# Mutating an antibody Fv against a death-on-curing family toxin

The target is a death-on-curing family toxin from a type II toxin-antitoxin system, possibly one domain of it. The site spans several helices and neighbouring strands and loops, mixing hydrophobic and acidic side chains.

Target sequence: MSSRDSHRWLRHDVVLAVHEAQIAEHGGSTGVRDPGLLESALARAKHAASYTDASVLALAALYALGIIRNHPFVDGNKRTGFVLLELFLDLNGYELDASDSDCYATIVSVASGAMSDDEFTVWVTSHAILRTT

Starting Fv: VH: QVQLVQSGAEVKKPGSSVKVSCKAFGGNFLMLFISWVRQAPGQGLEWMGRILPIYGTANYAQKFQGRVTLIADKSTNTAYMELSSLRSEDTAVYYCAGLNLLTPPRLSFIWGQGTMVTVSS VL: DIQMTQSPSSLSASVGDRVTITCRASQGSRNSRAWYQQKPEKAPKSLIYAATNLASGVPSRFSGSGSGTDFTLTISSLQPEDFATYYCQQRYGMVLTFGGGTKVEIK

This is the structural model for those sequences.
């Protein structure tokens, strides 16, 4: 069983629903600014799973990084990216165990470039826990 | 502010099933983690499981695995808890409680008003 | 499975007393702890969320503390309206575990 075949992936319609929910809750303008950049961002995790030994935790980080770095939405890229990370973990049997303030500070740091992609991946790995039931 | 409104009290016979509803108002239903918690008379709070409506995925407490089914209906913003093979010890107040995943920092759970389910012959 | 041990199960105290209720979890989590107050025939009411934050409208005599697997609720000066049962709760991921409860009776 390849790692790609054993994972539950985020559906495109769910990604769009998450974005719309973030805008409805927090304000800003809804919409996909660049559909090609959105597809590229979502493809990062599947590509890594096909060609590397990336863990579920690393793949979750790639979902967030893809959205944050590619900025495919008009607004809400940081918040959308973070929720996609949480959803991917949840679908694949993991939970994020970090304070809300730490999550916020981390996402701001990765978006500003103060935290590298590798540092963010380590952060995710050190704060994700396997669901016990 | 999100509000959770539950269906009314029910009286059931042993061996039957009950389905309690929990309708969300004033929030984004799809991004609420909805937990179900029950409390038998004179007893403490007992977590039964949770559902994430956007995927319809649920996790159950081991004690209830196989007897409880959690459902989310996004068209009506309503979550359901169905408990089968009822016994007298299932007599309890059943609560739904929501946590808004979209808003860091995540606040305390918002609780429904409770639904009394009485199982008697 | 995560186990929560809450103590004491009940206590009697006078108005003005300092009351401390403790919980111990078999596994800890970061800032996913809560305390609830429940009065007879009412839904639980949030007191403390994320370990130390007071919920809206909760008097400052309530405070939460602790780290790792051990945490406490303190009522610095017990008032007549604080007669209730108190529950600790830990969220480990999206799974909730409650303590057994502490019934506080006013003398």

All structures and outcomes here are computed predictions, not measurements. Numbering is sequential along each chain rather than an antibody scheme. Binder residues are marked HC (heavy chain) or LC (light chain); unmarked residues are the target's.

## HC His101 and Glu102, LC Gly29 and Asn94

With histidine in place of HC Leu101, glutamate in place of HC Leu102, glycine in place of LC Ser29 and asparagine in place of LC Met94, the modelled mutant is seemingly a far weaker binder. No reliable complex emerges. In the starting design, HC Leu102, in CDR-H3, lies against Ala21 and Gln22. Glutamate there may be repelled by nearby Glu25, but any of these mutations could be responsible.

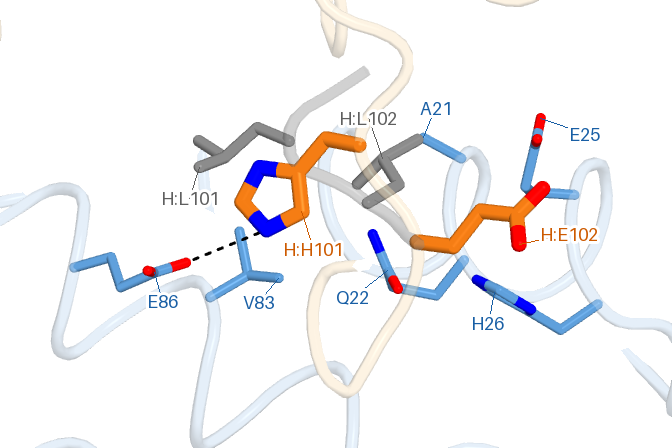
HC Glu102 and His101 (orange, old side chains gray) near target Ala21, Gln22, Glu25 and Glu86 (blue). Each close-up shows one of several predicted models, with close polar atoms joined by dashes; the text goes by what most predictions agree on, which may be fewer bonds.

## HC Arg55

Arginine in place of HC Tyr55: probable large impairment. This CDR-H2 tyrosine rests on Leu10, Val14 and Leu91 and hydrogen-bonds to the Arg11 backbone. The mutant cannot be placed with confidence, plausibly because a charge suits this hydrophobic patch poorly.

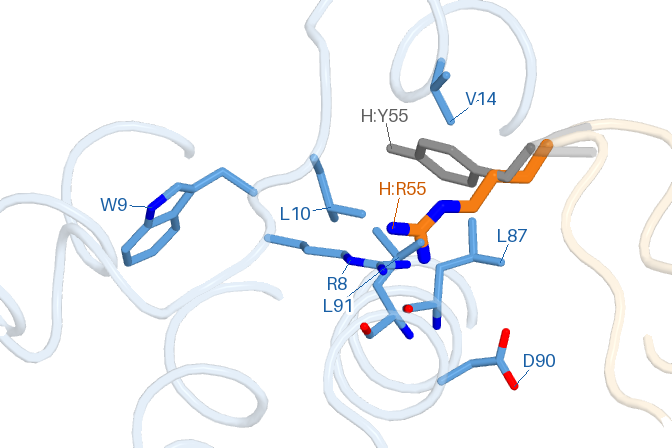
HC Arg55, overlaid on the earlier pose, near Leu10, Val14 and Leu91.

## HC Phe55, Phe102 and Leu106, LC Asp28

The predicted effect on binding of phenylalanine in place of both HC Tyr55 and HC Leu102, leucine in place of HC Arg106 and aspartate in place of LC Gly28 is a large reduction. The pose becomes uncertain. Leucine cannot keep HC Arg106's salt bridges to Glu86 and Asp100, and LC Asp28 brings negative charge near Asp97. Both are suspects, though neither is isolated.

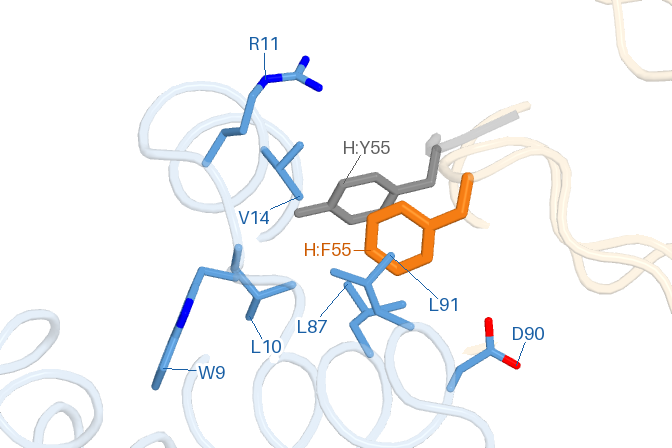
HC Phe55 near Leu10, Arg11, Val14 and Leu91.

## HC Asn104

Relative to the running best, asparagine in place of HC Pro104 greatly weakens the predicted association. The proline sits against Asp100, and the mutant has no dependable pose. Proline restricts the backbone, so it may help shape this version of CDR-H3.

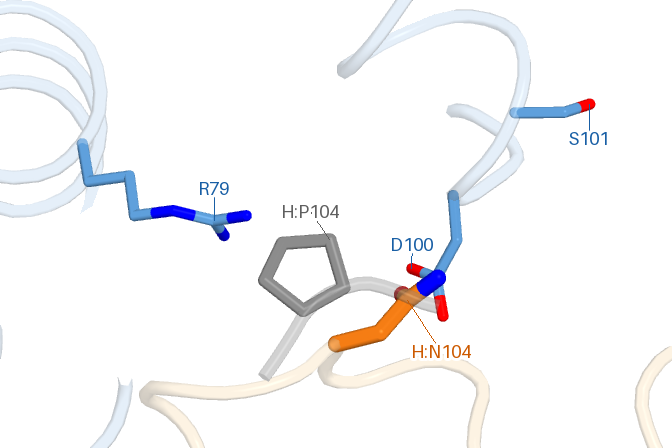
HC Asn104, overlaid on the earlier pose, near Arg79, Asp100 and Ser101.

## HC Ser105

With serine in place of HC Pro105, the modelled grip is looser than before. A hydrogen bond to Asp100 replaces the proline's packing there, and LC Arg91 gains a salt bridge to Glu95. However, HC Asn100 loses its hydrogen bond to Glu25, and the HC Arg106 backbone loses its bond to Asp100. The loop's losses may outweigh the gains.

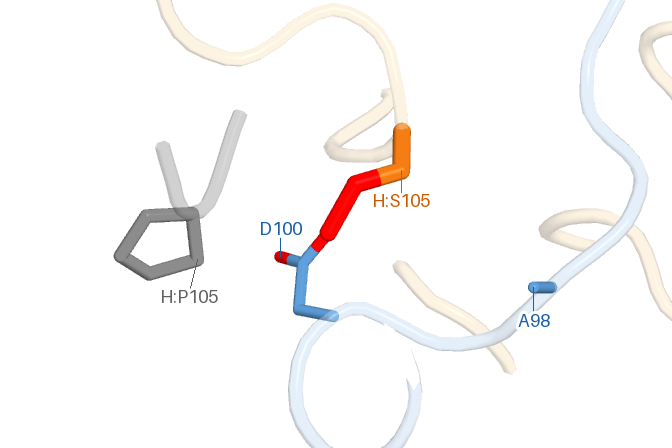
HC Ser105 near Ala98 and Asp100, with the old binder overlaid on the new pose.

## HC Val31, Ser50 and Val57, LC Ile30

With valine in place of both HC Met31 and HC Thr57, serine in place of HC Arg50 and isoleucine in place of LC Arg30, the modelled mutant appears a much weaker binder. It finds no credible pose. Serine gives up HC Arg50's salt bridge to Asp90, while HC Met31's packing on Val18 and LC Arg30's on His127 are also at stake. Their separate costs are unknown.

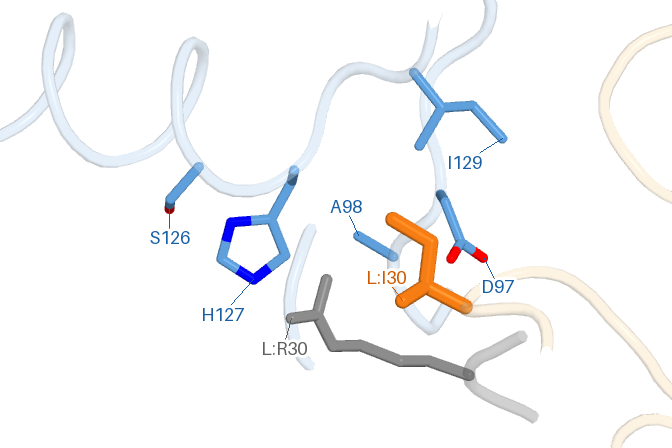
LC Ile30, overlaid on the earlier pose, near Asp97, His127 and Ile129.

## HC Arg103 and Asn104

Arginine in place of HC Thr103, with asparagine in place of HC Pro104: probable improvement. The threonine hydrogen-bonds to Glu25. The arginine instead forms salt bridges with Glu86 and Asp100, hydrogen-bonds to the Leu96 and Ala98 backbones, and lies against Phe82 and Cys103. Its long, positively charged side chain suits this acidic pocket.

HC Asn104 only grazes Asp100 and fares badly alone, so the arginine likely drives the gain. Both mutations enter the running best.

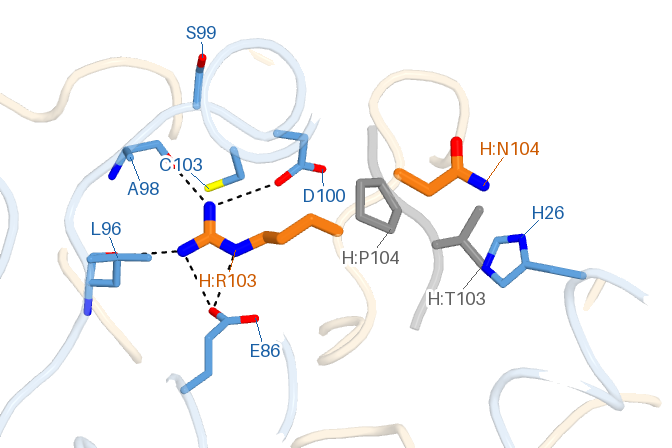
HC Arg103 and Asn104 near Glu86, Leu96, Ala98 and Asp100, with the old binder overlaid on the new pose.

## HC Ser103, LC Phe92

Judged against the running best, serine in place of HC Arg103 with phenylalanine in place of LC Tyr92 sharply reduces predicted binding. No trustworthy pose remains. Serine is short and uncharged, so it cannot bridge Glu86 and Asp100. That seems the likelier cause, although LC Tyr92, which touches Asp97 and Ile129, also loses its hydroxyl.

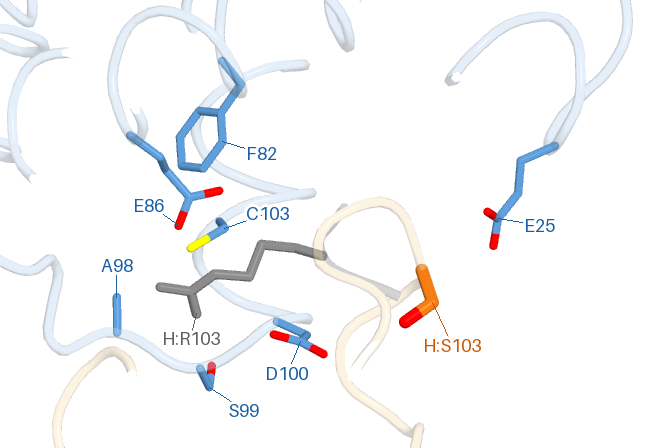
HC Ser103, overlaid on the earlier pose, near Phe82, Glu86 and Asp100.

## HC Val101, Met102 and Leu103, LC Asp29

Valine in place of HC Leu101, methionine in place of HC Leu102, leucine in place of HC Arg103 and aspartate in place of LC Ser29 greatly weaken the predicted association. The mutant's placement is unresolved. Leucine offers the acidic pocket neither charge nor side-chain hydrogen bonds, and LC Asp29 may repel Asp97, the serine's hydrogen-bond partner. The result fits a need for HC Arg103 without proving it.

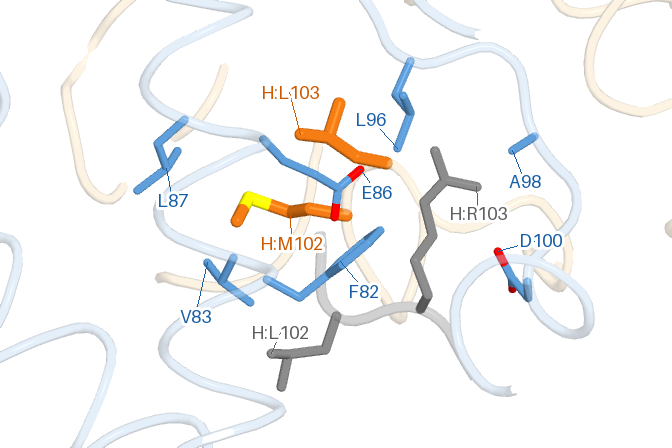
HC Leu103 and Met102, overlaid on the earlier pose, near Phe82, Val83, Glu86 and Asp100.

## HC Val55

With valine in place of HC Tyr55, the predicted grip is tighter than before, and the mutation is carried forward. Valine only brushes Val14 and Leu87, giving up the ring's packing and the bond to Arg11. Elsewhere, LC Asn31 gains a hydrogen bond to the Ala98 backbone. The local contacts do not explain the gain; perhaps a small hydrophobic residue lets the Fv settle better.

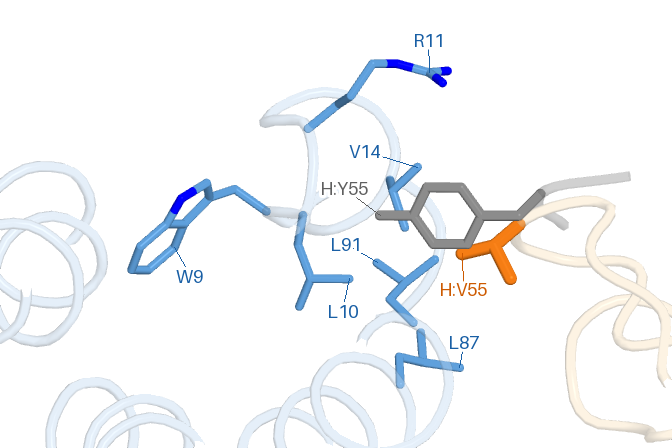
HC Val55 near Leu10, Val14, Leu87 and Leu91.

## LC Ala93 and Gln94

With alanine in place of LC Gly93 and glutamine in place of LC Met94, the modelled mutant is seemingly no different as a binder. In CDR-L3, the glutamine keeps the backbone bond to Glu95 and adds hydrogen bonds to Asp90 and Arg131, while the alanine makes only glancing contact. HC Asn28 loses Ala21, which may offset the gains. The running best stands.

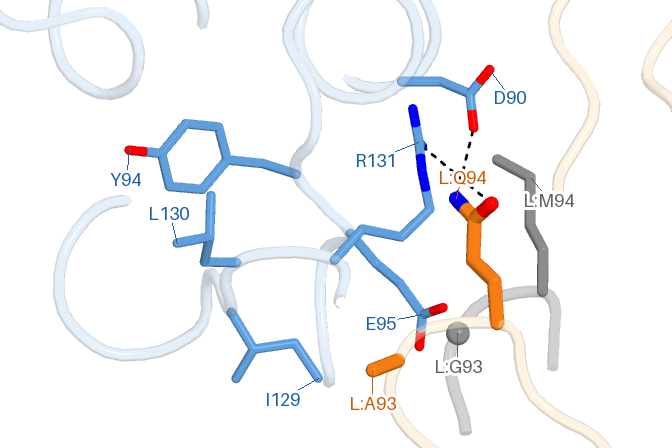
LC Gln94 and Ala93 near Asp90, Glu95 and Arg131, with the old binder overlaid on the new pose.

## HC Asp104 and Tyr105, LC Arg29 and Ser31

Aspartate in place of HC Asn104, tyrosine in place of HC Pro105, arginine in place of LC Ser29 and serine in place of LC Asn31: probable wash. HC Asp104 forms a salt bridge with Arg79, and HC Tyr105 meets His26 rather than Asp100 and Ser101. In CDR-L1, LC Arg29 trades a hydrogen bond to Asp97 for packing on Asp97 and Ile129, while LC Ser31 bonds to Asp97 but loses Ala98. These exchanges appear to cancel, and none is kept.

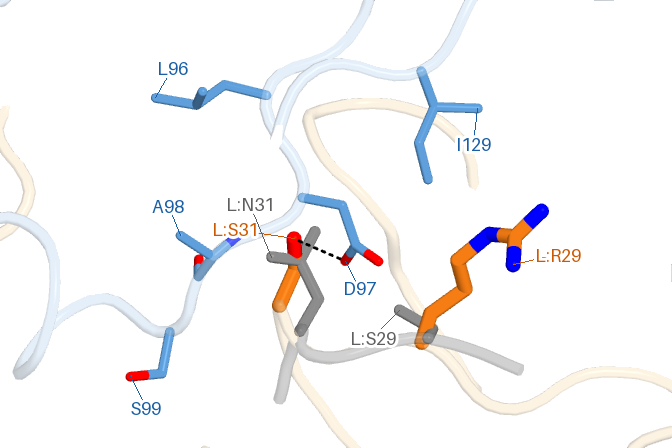
LC Ser31 and Arg29 near Asp97, Ala98 and Ile129.

## HC Leu54, LC Gly32, Ala93 and Gln94

The predicted effect on binding of leucine in place of HC Ile54, glycine in place of LC Ser32, alanine in place of LC Gly93 and glutamine in place of LC Met94 is an improvement, and all are kept. The pose shifts. HC Leu54 rests on Val14, whereas isoleucine touched Ala17, Val18 and Leu87, and HC Met31 takes over Ala17 and Val18. LC Ala93 now makes a backbone bond to Glu95 and nestles against Ile129 and Arg131; LC Gly32, like the serine, hardly meets the target.

The CDR-L3 pair is neutral alone, so HC Leu54, LC Gly32 or both probably make the difference, perhaps together with that pair.

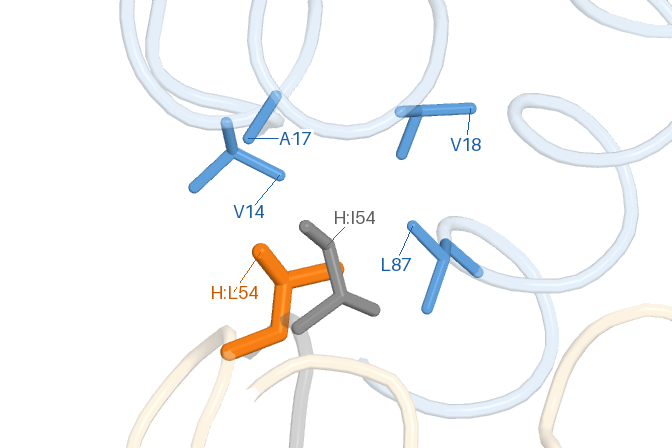
HC Leu54 near Val14, Ala17, Val18 and Leu87.

## HC Leu33

Relative to the running best, leucine in place of HC Phe33 greatly weakens the predicted association. The CDR-H1 ring lies against Asp90, whereas leucine makes no lasting contact. HC Arg103 also loses its bonds to the Leu96 and Ala98 backbones, suggesting that the ring helps position CDR-H3.

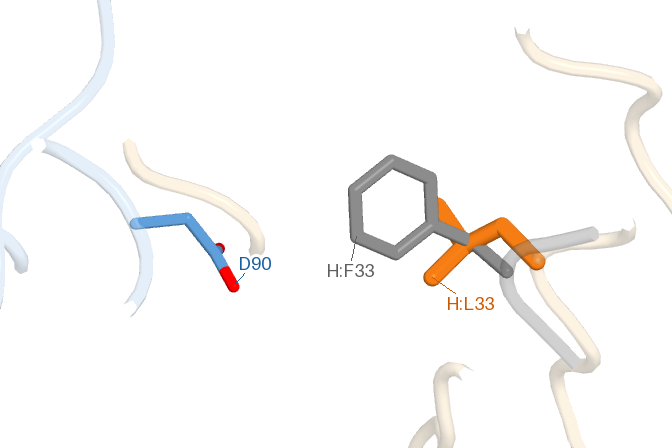
HC Leu33 near Asp90.

## The overall best and what the target wants

The best design carries HC Leu54, Val55, Arg103 and Asn104 with LC Gly32, Ala93 and Gln94. It is predicted to bind far better than the start, with a confidently modelled interface.

Final Fv: VH: QVQLVQSGAEVKKPGSSVKVSCKAFGGNFLMLFISWVRQAPGQGLEWMGRILPLVGTANYAQKFQGRVTLIADKSTNTAYMELSSLRSEDTAVYYCAGLNLLRNPRLSFIWGQGTMVTVSS VL: DIQMTQSPSSLSASVGDRVTITCRASQGSRNGRAWYQQKPEKAPKSLIYAATNLASGVPSRFSGSGSGTDFTLTISSLQPEDFATYYCQQRYAQVLTFGGGTKVEIK

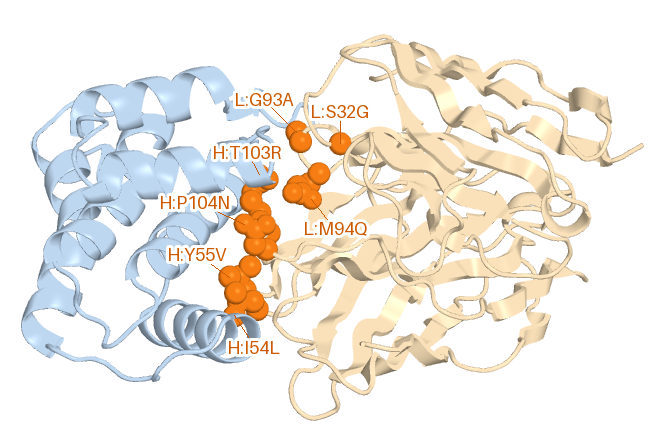
The final complex, target pale blue and binder pale orange, with side chains changed from the start as orange spheres.

The predictions favor long, positive side chains facing the target's acids: HC Arg103 at Glu86 and Asp100, HC Arg106 at Glu86, HC Arg50 at Asp90 and LC Arg91 at Glu95. They favor aliphatic residues at HC 31, 54, 55, 101 and 102, covering Val14, Ala17, Val18, Ala21, Val83 and Leu91, and a ring at HC 33. CDR-L1 and CDR-L3 contribute backbone hydrogen bonds to Asp97 and Glu95, and their side chains seem more forgiving.

The predictions argue against arginine at HC 55, leucine at HC 33, serine at HC 105, and asparagine at HC 104 without HC Arg103. Less certainly, since these changes come only in combinations, they discourage removing interface arginines or placing acids near Glu25 and Asp97.